# A nanobody against the helices and strands of a Niallia monooxygenase

A phenylalanine on one of the target's helices is the landmark of this site, with a hydrophobic patch on one side that leads across to a strand carrying two glutamates. The target is an antibiotic biosynthesis monooxygenase from Niallia, possibly a single domain of it, and the binder is a nanobody. All structures and binding effects here are computed predictions, not experimental results.

Target sequence: MIIQLVENTVKPGKKEEYIKNAKEFCKANKENVDGCLGAYVLTDSEKEDSVYIVNVWESQERMGSEKAGGIFLKHKASLKPYFVKNETTLLELV

Starting nanobody: QVQLVESGGGLVQVGGSLRLSCVVSGSVDGEYPMGWYRQAPGKRREMVADISYGGTAKYAGSVKGRFTISRDNAKKTSYLQMNNVKPEDTGVYYCRLVGWVLYWGQGTQVTVSS

Predicted complex (target, then binder):
Amino acid sequence: MIIQLVENTVKPGKKEEYIKNAKEFCKANKENVDGCLGAYVLTDSEKEDSVYIVNVWESQERMGSEKAGGIFLKHKASLKPYFVKNETTLLELV
Amino acid sequence: QVQLVESGGGLVQVGGSLRLSCVVSGSVDGEYPMGWYRQAPGKRREMVADISYGGTAKYAGSVKGRFTISRDNAKKTSYLQMNNVKPEDTGVYYCRLVGWVLYWGQGTQVTVSS
Repeated sequence: MIIQLVENTVKPGKKEEYIKNAKEFCKANKENVDGCLGAYVLTDSEKEDSVYIVNVWESQERMGSEKAGGIFLKHKASLKPYFVKNETTLLELV
Repeated sequence: QVQLVESGGGLVQVGGSLRLSCVVSGSVDGEYPMGWYRQAPGKRREMVADISYGGTAKYAGSVKGRFTISRDNAKKTSYLQMNNVKPEDTGVYYCRLVGWVLYWGQGTQVTVSS
């Protein structure tokens, strides 16, 4: 089980719109991609401009599927304009 | 569109050294981990080494102390230095990048001969 953790630093004043679009992306992953075990949008009470998108994958193979790639491509335009930077971490459940 | 291109594979004698490179072409947003995986004939692809964007490395037990992963973020390149190679290191070596999606290279063959 693999956790894709993406920390996004969002543009000032765009956090609510980013969260709305991120929830649509997460819902699309959970509903349409086999091997997506969960998808969540998180905030950090101490980093006002941070929004986390967390995807839980059964495996790297599932994360790398054509379906997963297609869902991201559909939502890319709704996410990209709102963040300043992001960082991806891949974690394994032990 | 993003592509990963491996180079540096080939024939190497037992106990020898080889350096693999993986160049990222295209635009990848954000800060992303990279890694090297390998696949021997008839076996599953296995992790060899991973490196965070900031340079923190992780290795499979079978290669610790012999292989070193590094990266040059300005060149969008990851390196795998393979030292003291063994016959069991033979296989196709794949570069992997984790962004919003998962990218794999086409692979480069490493063959360890006695």

Residues are numbered sequentially along each chain, without an antibody numbering scheme. In the starting model, the nanobody's CDR3 sets Trp100 against that phenylalanine, Phe72, and the target's Val6, Phe25 and Ile53. CDR1 hydrogen-bonds backbone to backbone with the target's Asn86 and Thr88. Each candidate is compared with the baseline, the best design up to that point.

## CDR3 and the helices

The first candidate combines V101G and L102A in CDR3, and it ranks worse. In the baseline, the nanobody's Val101 rests against the target's Phe72, while Leu102 lies over Gln60 and Gly64. With both trimmed, the model cannot place the nanobody reliably. Lost hydrophobic surface is a likely cause, although the two mutations cannot be separated. The starting design remains the baseline.

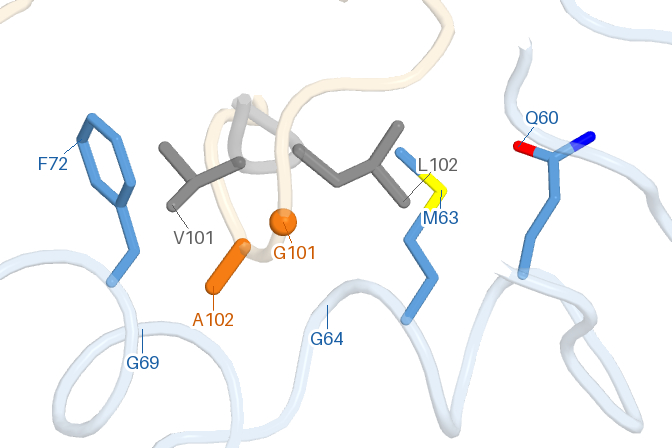
V101G and L102A laid onto the earlier pose near Gln60, Gly64 and Phe72, with old side chains gray, new ones orange and target residues blue. Dashes in these pictures mark polar contacts in a single prediction; the discussion ignores those that don't recur across predictions.

## CDR1 and the strand beside it

Pairing D29N with G30S in CDR1 is predicted to weaken binding greatly. The nanobody's Asp29 forms a salt bridge with the target's Lys80, and Gly30 just grazes Asn86. The candidate has no dependable binding arrangement and is dropped. Asparagine lacks the charge for that bridge, and serine may restrict a backbone that needs glycine's freedom.

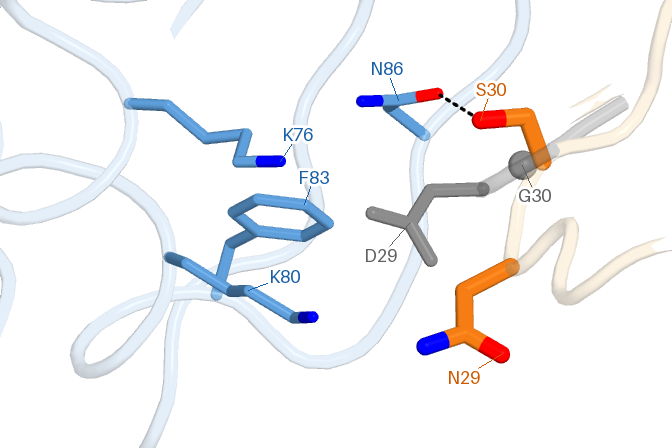
D29N and G30S, with the target's Lys80, Phe83 and Asn86.

E31R in CDR1, together with G99D in CDR3, is predicted to boost binding. The nanobody's Glu31 holds a negative charge close to the target's Glu87. Arg31 removes that repulsion while still lying against Glu87 and keeping the backbone bonds to Asn86 and Thr88. Asp99, like the glycine before it, makes a backbone hydrogen bond to the target's Gln4.

Elsewhere, the nanobody's Pro33, Tyr37 and Trp100 gain packing against Leu90, Gln60 and Asn8, respectively. Relief of the charge clash is an attractive explanation, but either mutation could contribute. Both enter the baseline.

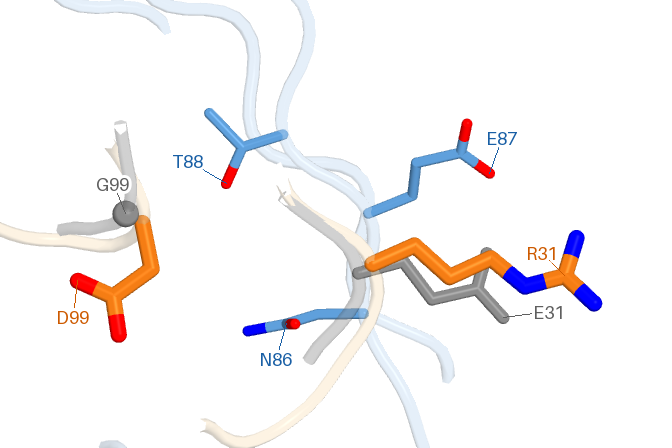
E31R and G99D, with the target's Asn86, Glu87 and Thr88.

With Y32W in CDR1 and D99E in CDR3, the design ranks far worse. The nanobody's Tyr32 has no consistent partner on the target, Asp99 bonds to Gln4 through its backbone, and the new complex is too uncertain to read. Both side chains grow and might disturb the loops, but the contacts do not explain the loss. Neither is kept.

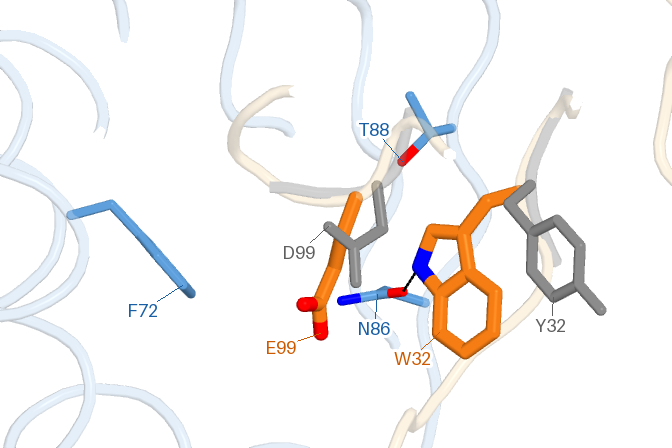
Y32W and D99E, with the target's Phe72, Asn86 and Thr88.

K58R, over in CDR2, leaves predicted binding essentially unchanged. The nanobody's Lys58 makes no persistent contact, whereas arginine reaches the backbone of the target's Leu90 with a hydrogen bond. A bond at the rim may gain little over one to water. The baseline retains lysine.

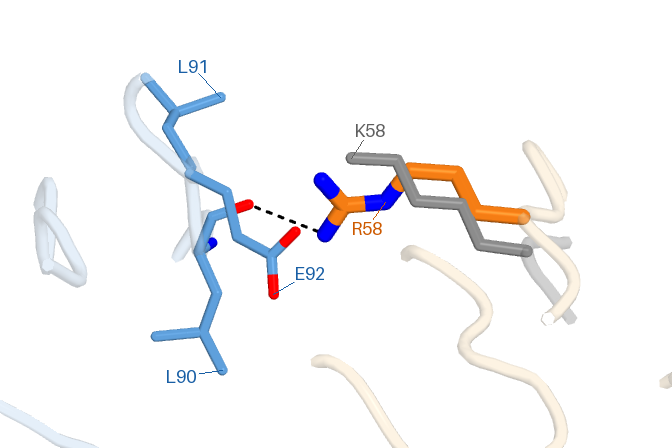
K58R, with the target's Leu90, Leu91 and Glu92.

Back in CDR1, R31S is predicted to diminish binding. Serine preserves the backbone bonds to the target's Asn86 and Thr88 and still touches Glu87, but the nanobody's Trp100 loses contact with Asn8 and Phe83. Because this is a single mutation, it suggests that arginine offers more than the absence of a negative charge, perhaps through its length or its attraction to Glu87. Arg31 stays.

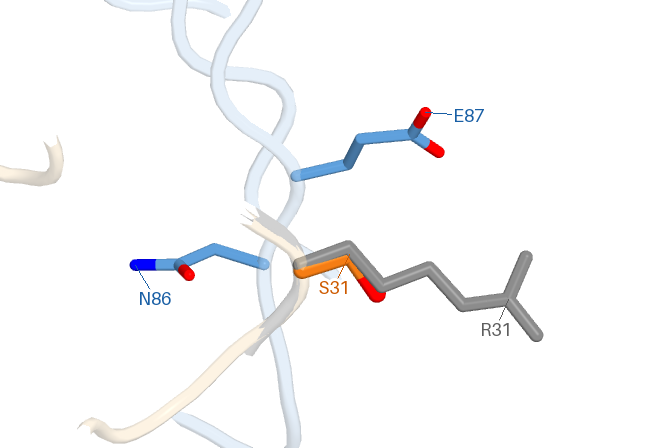
R31S, with the target's Asn86 and Glu87.

The CDR1 pair R31D and P33I ranks much worse. In the baseline, Arg31 lies along the target's Glu87 and Pro33 sits against Thr88 and Leu90; the candidate finds no trustworthy placement and is discarded. Aspartate would put negative charge beside Glu87 again, and isoleucine gives up the ring that constrains the loop's backbone.

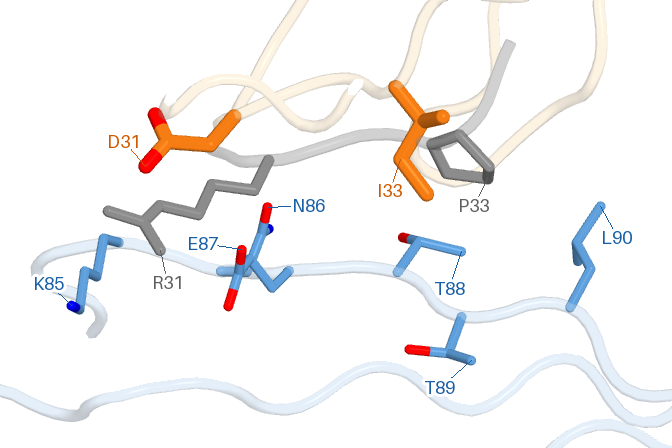
R31D and P33I, with the target's strand from Lys85 to Leu90.

Changing the same positions with R31L and P33Q is predicted to weaken binding sharply. Again the model cannot settle on a complex, and the baseline stands. Leucine offers the target's Glu87 no complementary charge, and glutamine brings a polar group to proline's contact with Thr88 and Leu90. Proline may well matter, but both of its replacements come with the loss of Arg31.

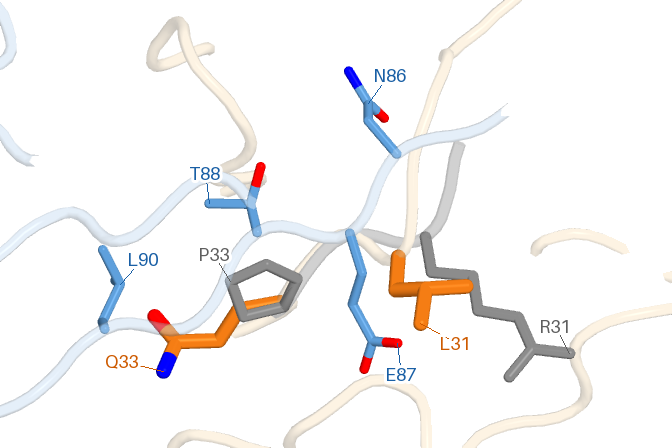
R31L and P33Q laid onto the earlier pose, with the target's Asn86, Glu87, Thr88 and Leu90.

## Around Glu87 and Gln60

A candidate carrying Y32R in CDR1 and Y53R in CDR2 ranks far below the baseline. The nanobody's Tyr32 has no lasting target contact and Tyr53 only brushes Glu87, yet replacing them leaves the docking uncertain. The rings may support the nanobody's own loops. Adding positive charge near this acidic strand is evidently not sufficient, and both tyrosines stay.

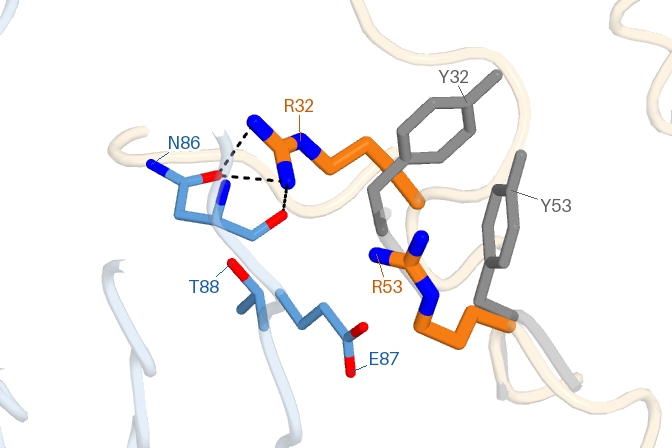
Y32R and Y53R, with the target's Asn86, Glu87 and Thr88.

R31T with Y53R is predicted to diminish binding severely. This exchanges the CDR1 arginine lying against the target's Glu87 for one in CDR2, and no reliable complex emerges. The candidate is set aside. Y53R is common to this loss and the previous one, which makes it suspect, but giving up Arg31 could also contribute.

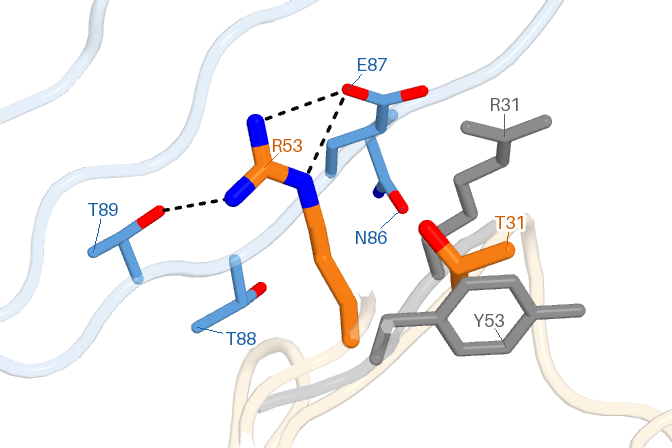
R31T and Y53R, with the target's Asn86, Glu87, Thr88 and Thr89.

At the base of CDR3, R96E on its own ranks far worse. The nanobody's Arg96 hydrogen-bonds to the target's Gln60, as does the framework residue Tyr37. Glutamate is shorter, oppositely charged and unable to donate that bond, and with it the model loses a credible binding mode. Arg96 is retained, and it may also help organize the loop.

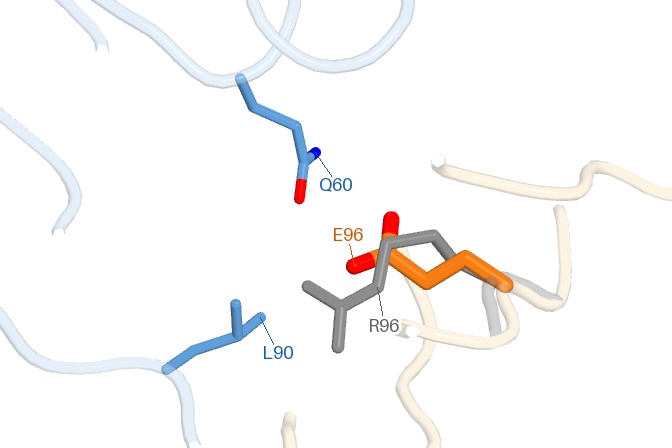
R96E laid onto the earlier pose, with the target's Gln60 and Leu90.

Combining R31E in CDR1 with Y53S in CDR2 is predicted to weaken binding by a wide margin. Here the contacts remain readable. Ser53 gains a hydrogen bond to the target's Glu87, and Glu31 keeps the backbone bonds but restores the repulsion with that same glutamate. The nanobody's Trp100 also loses Phe83, and Trp104 loses Gln60. The charge clash and the missing tyrosine ring plausibly outweigh the new bond, and the baseline is unchanged.

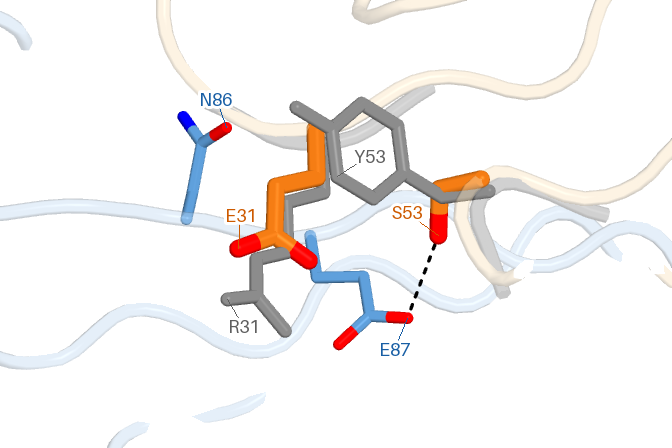
R31E and Y53S, with the target's Asn86 and Glu87.

G54R and K58R, both in CDR2, together rank better. Neither original residue engages the target consistently. Now Arg54 forms a salt bridge with the target's Glu87, and Arg58 lies against Glu92 and pairs with its charge. The nanobody's Arg31 also gains a salt bridge to Glu87, although Trp100 lets go of Phe83.

Since K58R alone made little difference, G54R is the likelier driver. However, Arg58 has a different partner here, so the two may cooperate. Both are carried forward.

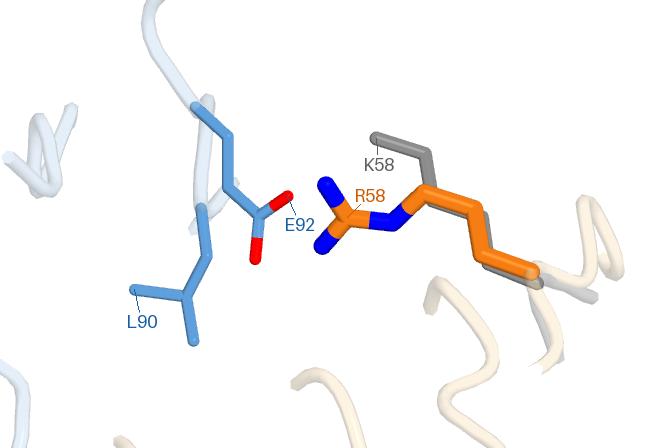
K58R, with the target's Leu90 and Glu92.

## The loops facing Glu87 and Phe72

Introducing G30Y in CDR1 and R54Y in CDR2 is predicted to diminish binding heavily. The nanobody's Gly30 sits at the fringe of the target's Asn86, where a large ring may not fit, and Tyr54 cannot reproduce arginine's salt bridge to Glu87. The modelled placement becomes unreliable, and neither mutation is adopted.

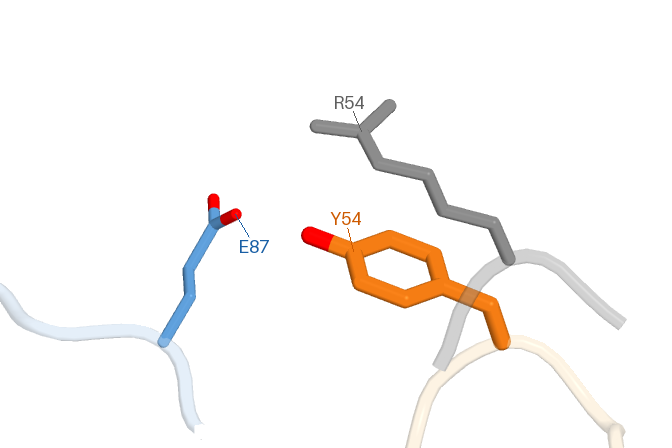
R54Y, with the target's Glu87.

In CDR3, V101L is predicted to strengthen binding. Valine touches the target's Phe72; leucine keeps that contact and extends to Gly69 on the same helical surface. Glycine leaves room for a neighbor's side chain, so the longer leucine probably covers this patch more completely. Leu101 joins the baseline.

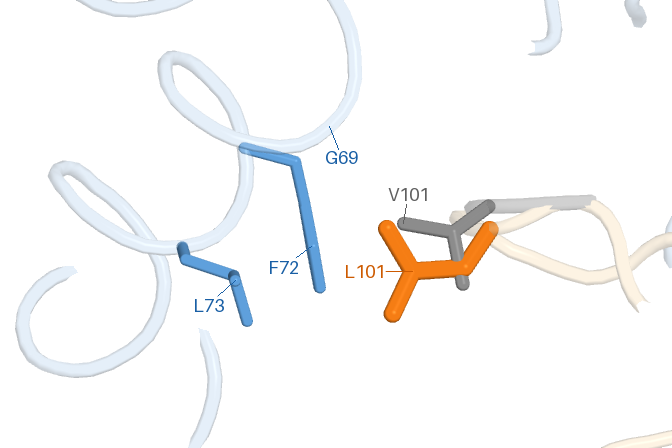
V101L, with the target's Gly69, Phe72 and Leu73.

G30T in CDR1 with R54D in CDR2 ranks much worse. Aspartate would replace the salt bridge to the target's Glu87 with repulsion, while branched threonine may strain the loop where Gly30 skirts Asn86. The model offers no convincing complex, so the cost cannot be assigned to either mutation, and both are rejected.

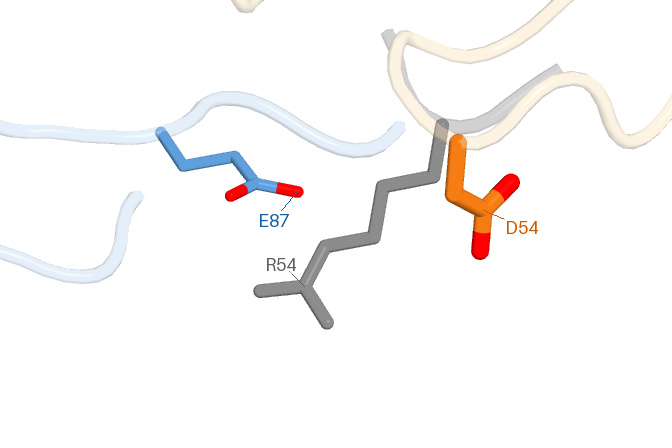
R54D laid onto the earlier pose, with the target's Glu87.

## What the target wants

The best design carries E31R, G54R, K58R, G99D and V101L. It ranks far better than the start, and its interface is predicted with confidence.

Final nanobody: QVQLVESGGGLVQVGGSLRLSCVVSGSVDGRYPMGWYRQAPGKRREMVADISYRGTARYAGSVKGRFTISRDNAKKTSYLQMNNVKPEDTGVYYCRLVDWLLYWGQGTQVTVSS

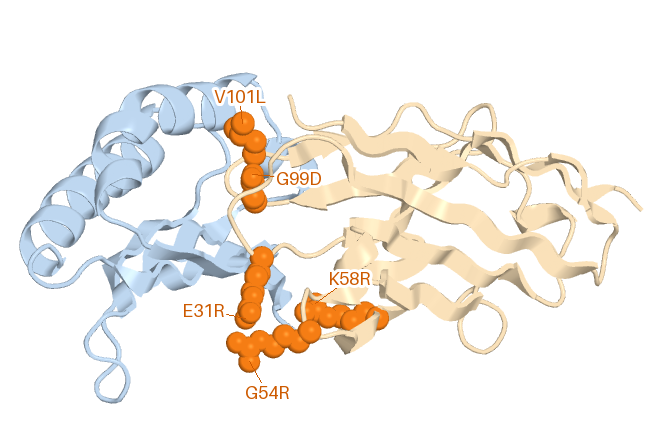
The whole final complex, with the target pale blue, the nanobody pale orange and the side chains that differ from the start as orange spheres.

The predictions favor a hydrophobic CDR3: Val98 against the target's Met63 and Leu90, Trp100 among Val6, Phe25, Ile53 and Phe72, Leu101 over Gly69 and Phe72, and Leu102 over Gln60 and Gly64. The nanobody's Arg96 and Tyr37 supply hydrogen bonds to Gln60, with Trp104 alongside. Position 99 meets Gln4 through its backbone, so the value of its aspartate is unresolved.

Along the strand, they favor arginines at nanobody positions 31 and 54 facing Glu87, backbone pairing with Asn86 and Thr88, and Pro33 against Thr88 and Leu90. Nearby, Asp29 complements the target's Lys80. The case for Arg58 is less secure, as its bridge to Glu92 is not evident in the final model.

The predictions argue against acidic side chains at nanobody positions 31, 54 and 96, and against trimming 101 and 102 together. Gly30, Tyr32 and Tyr53 are also best left alone despite making little contact: every candidate that replaces one ranks far worse, though always in company with another mutation.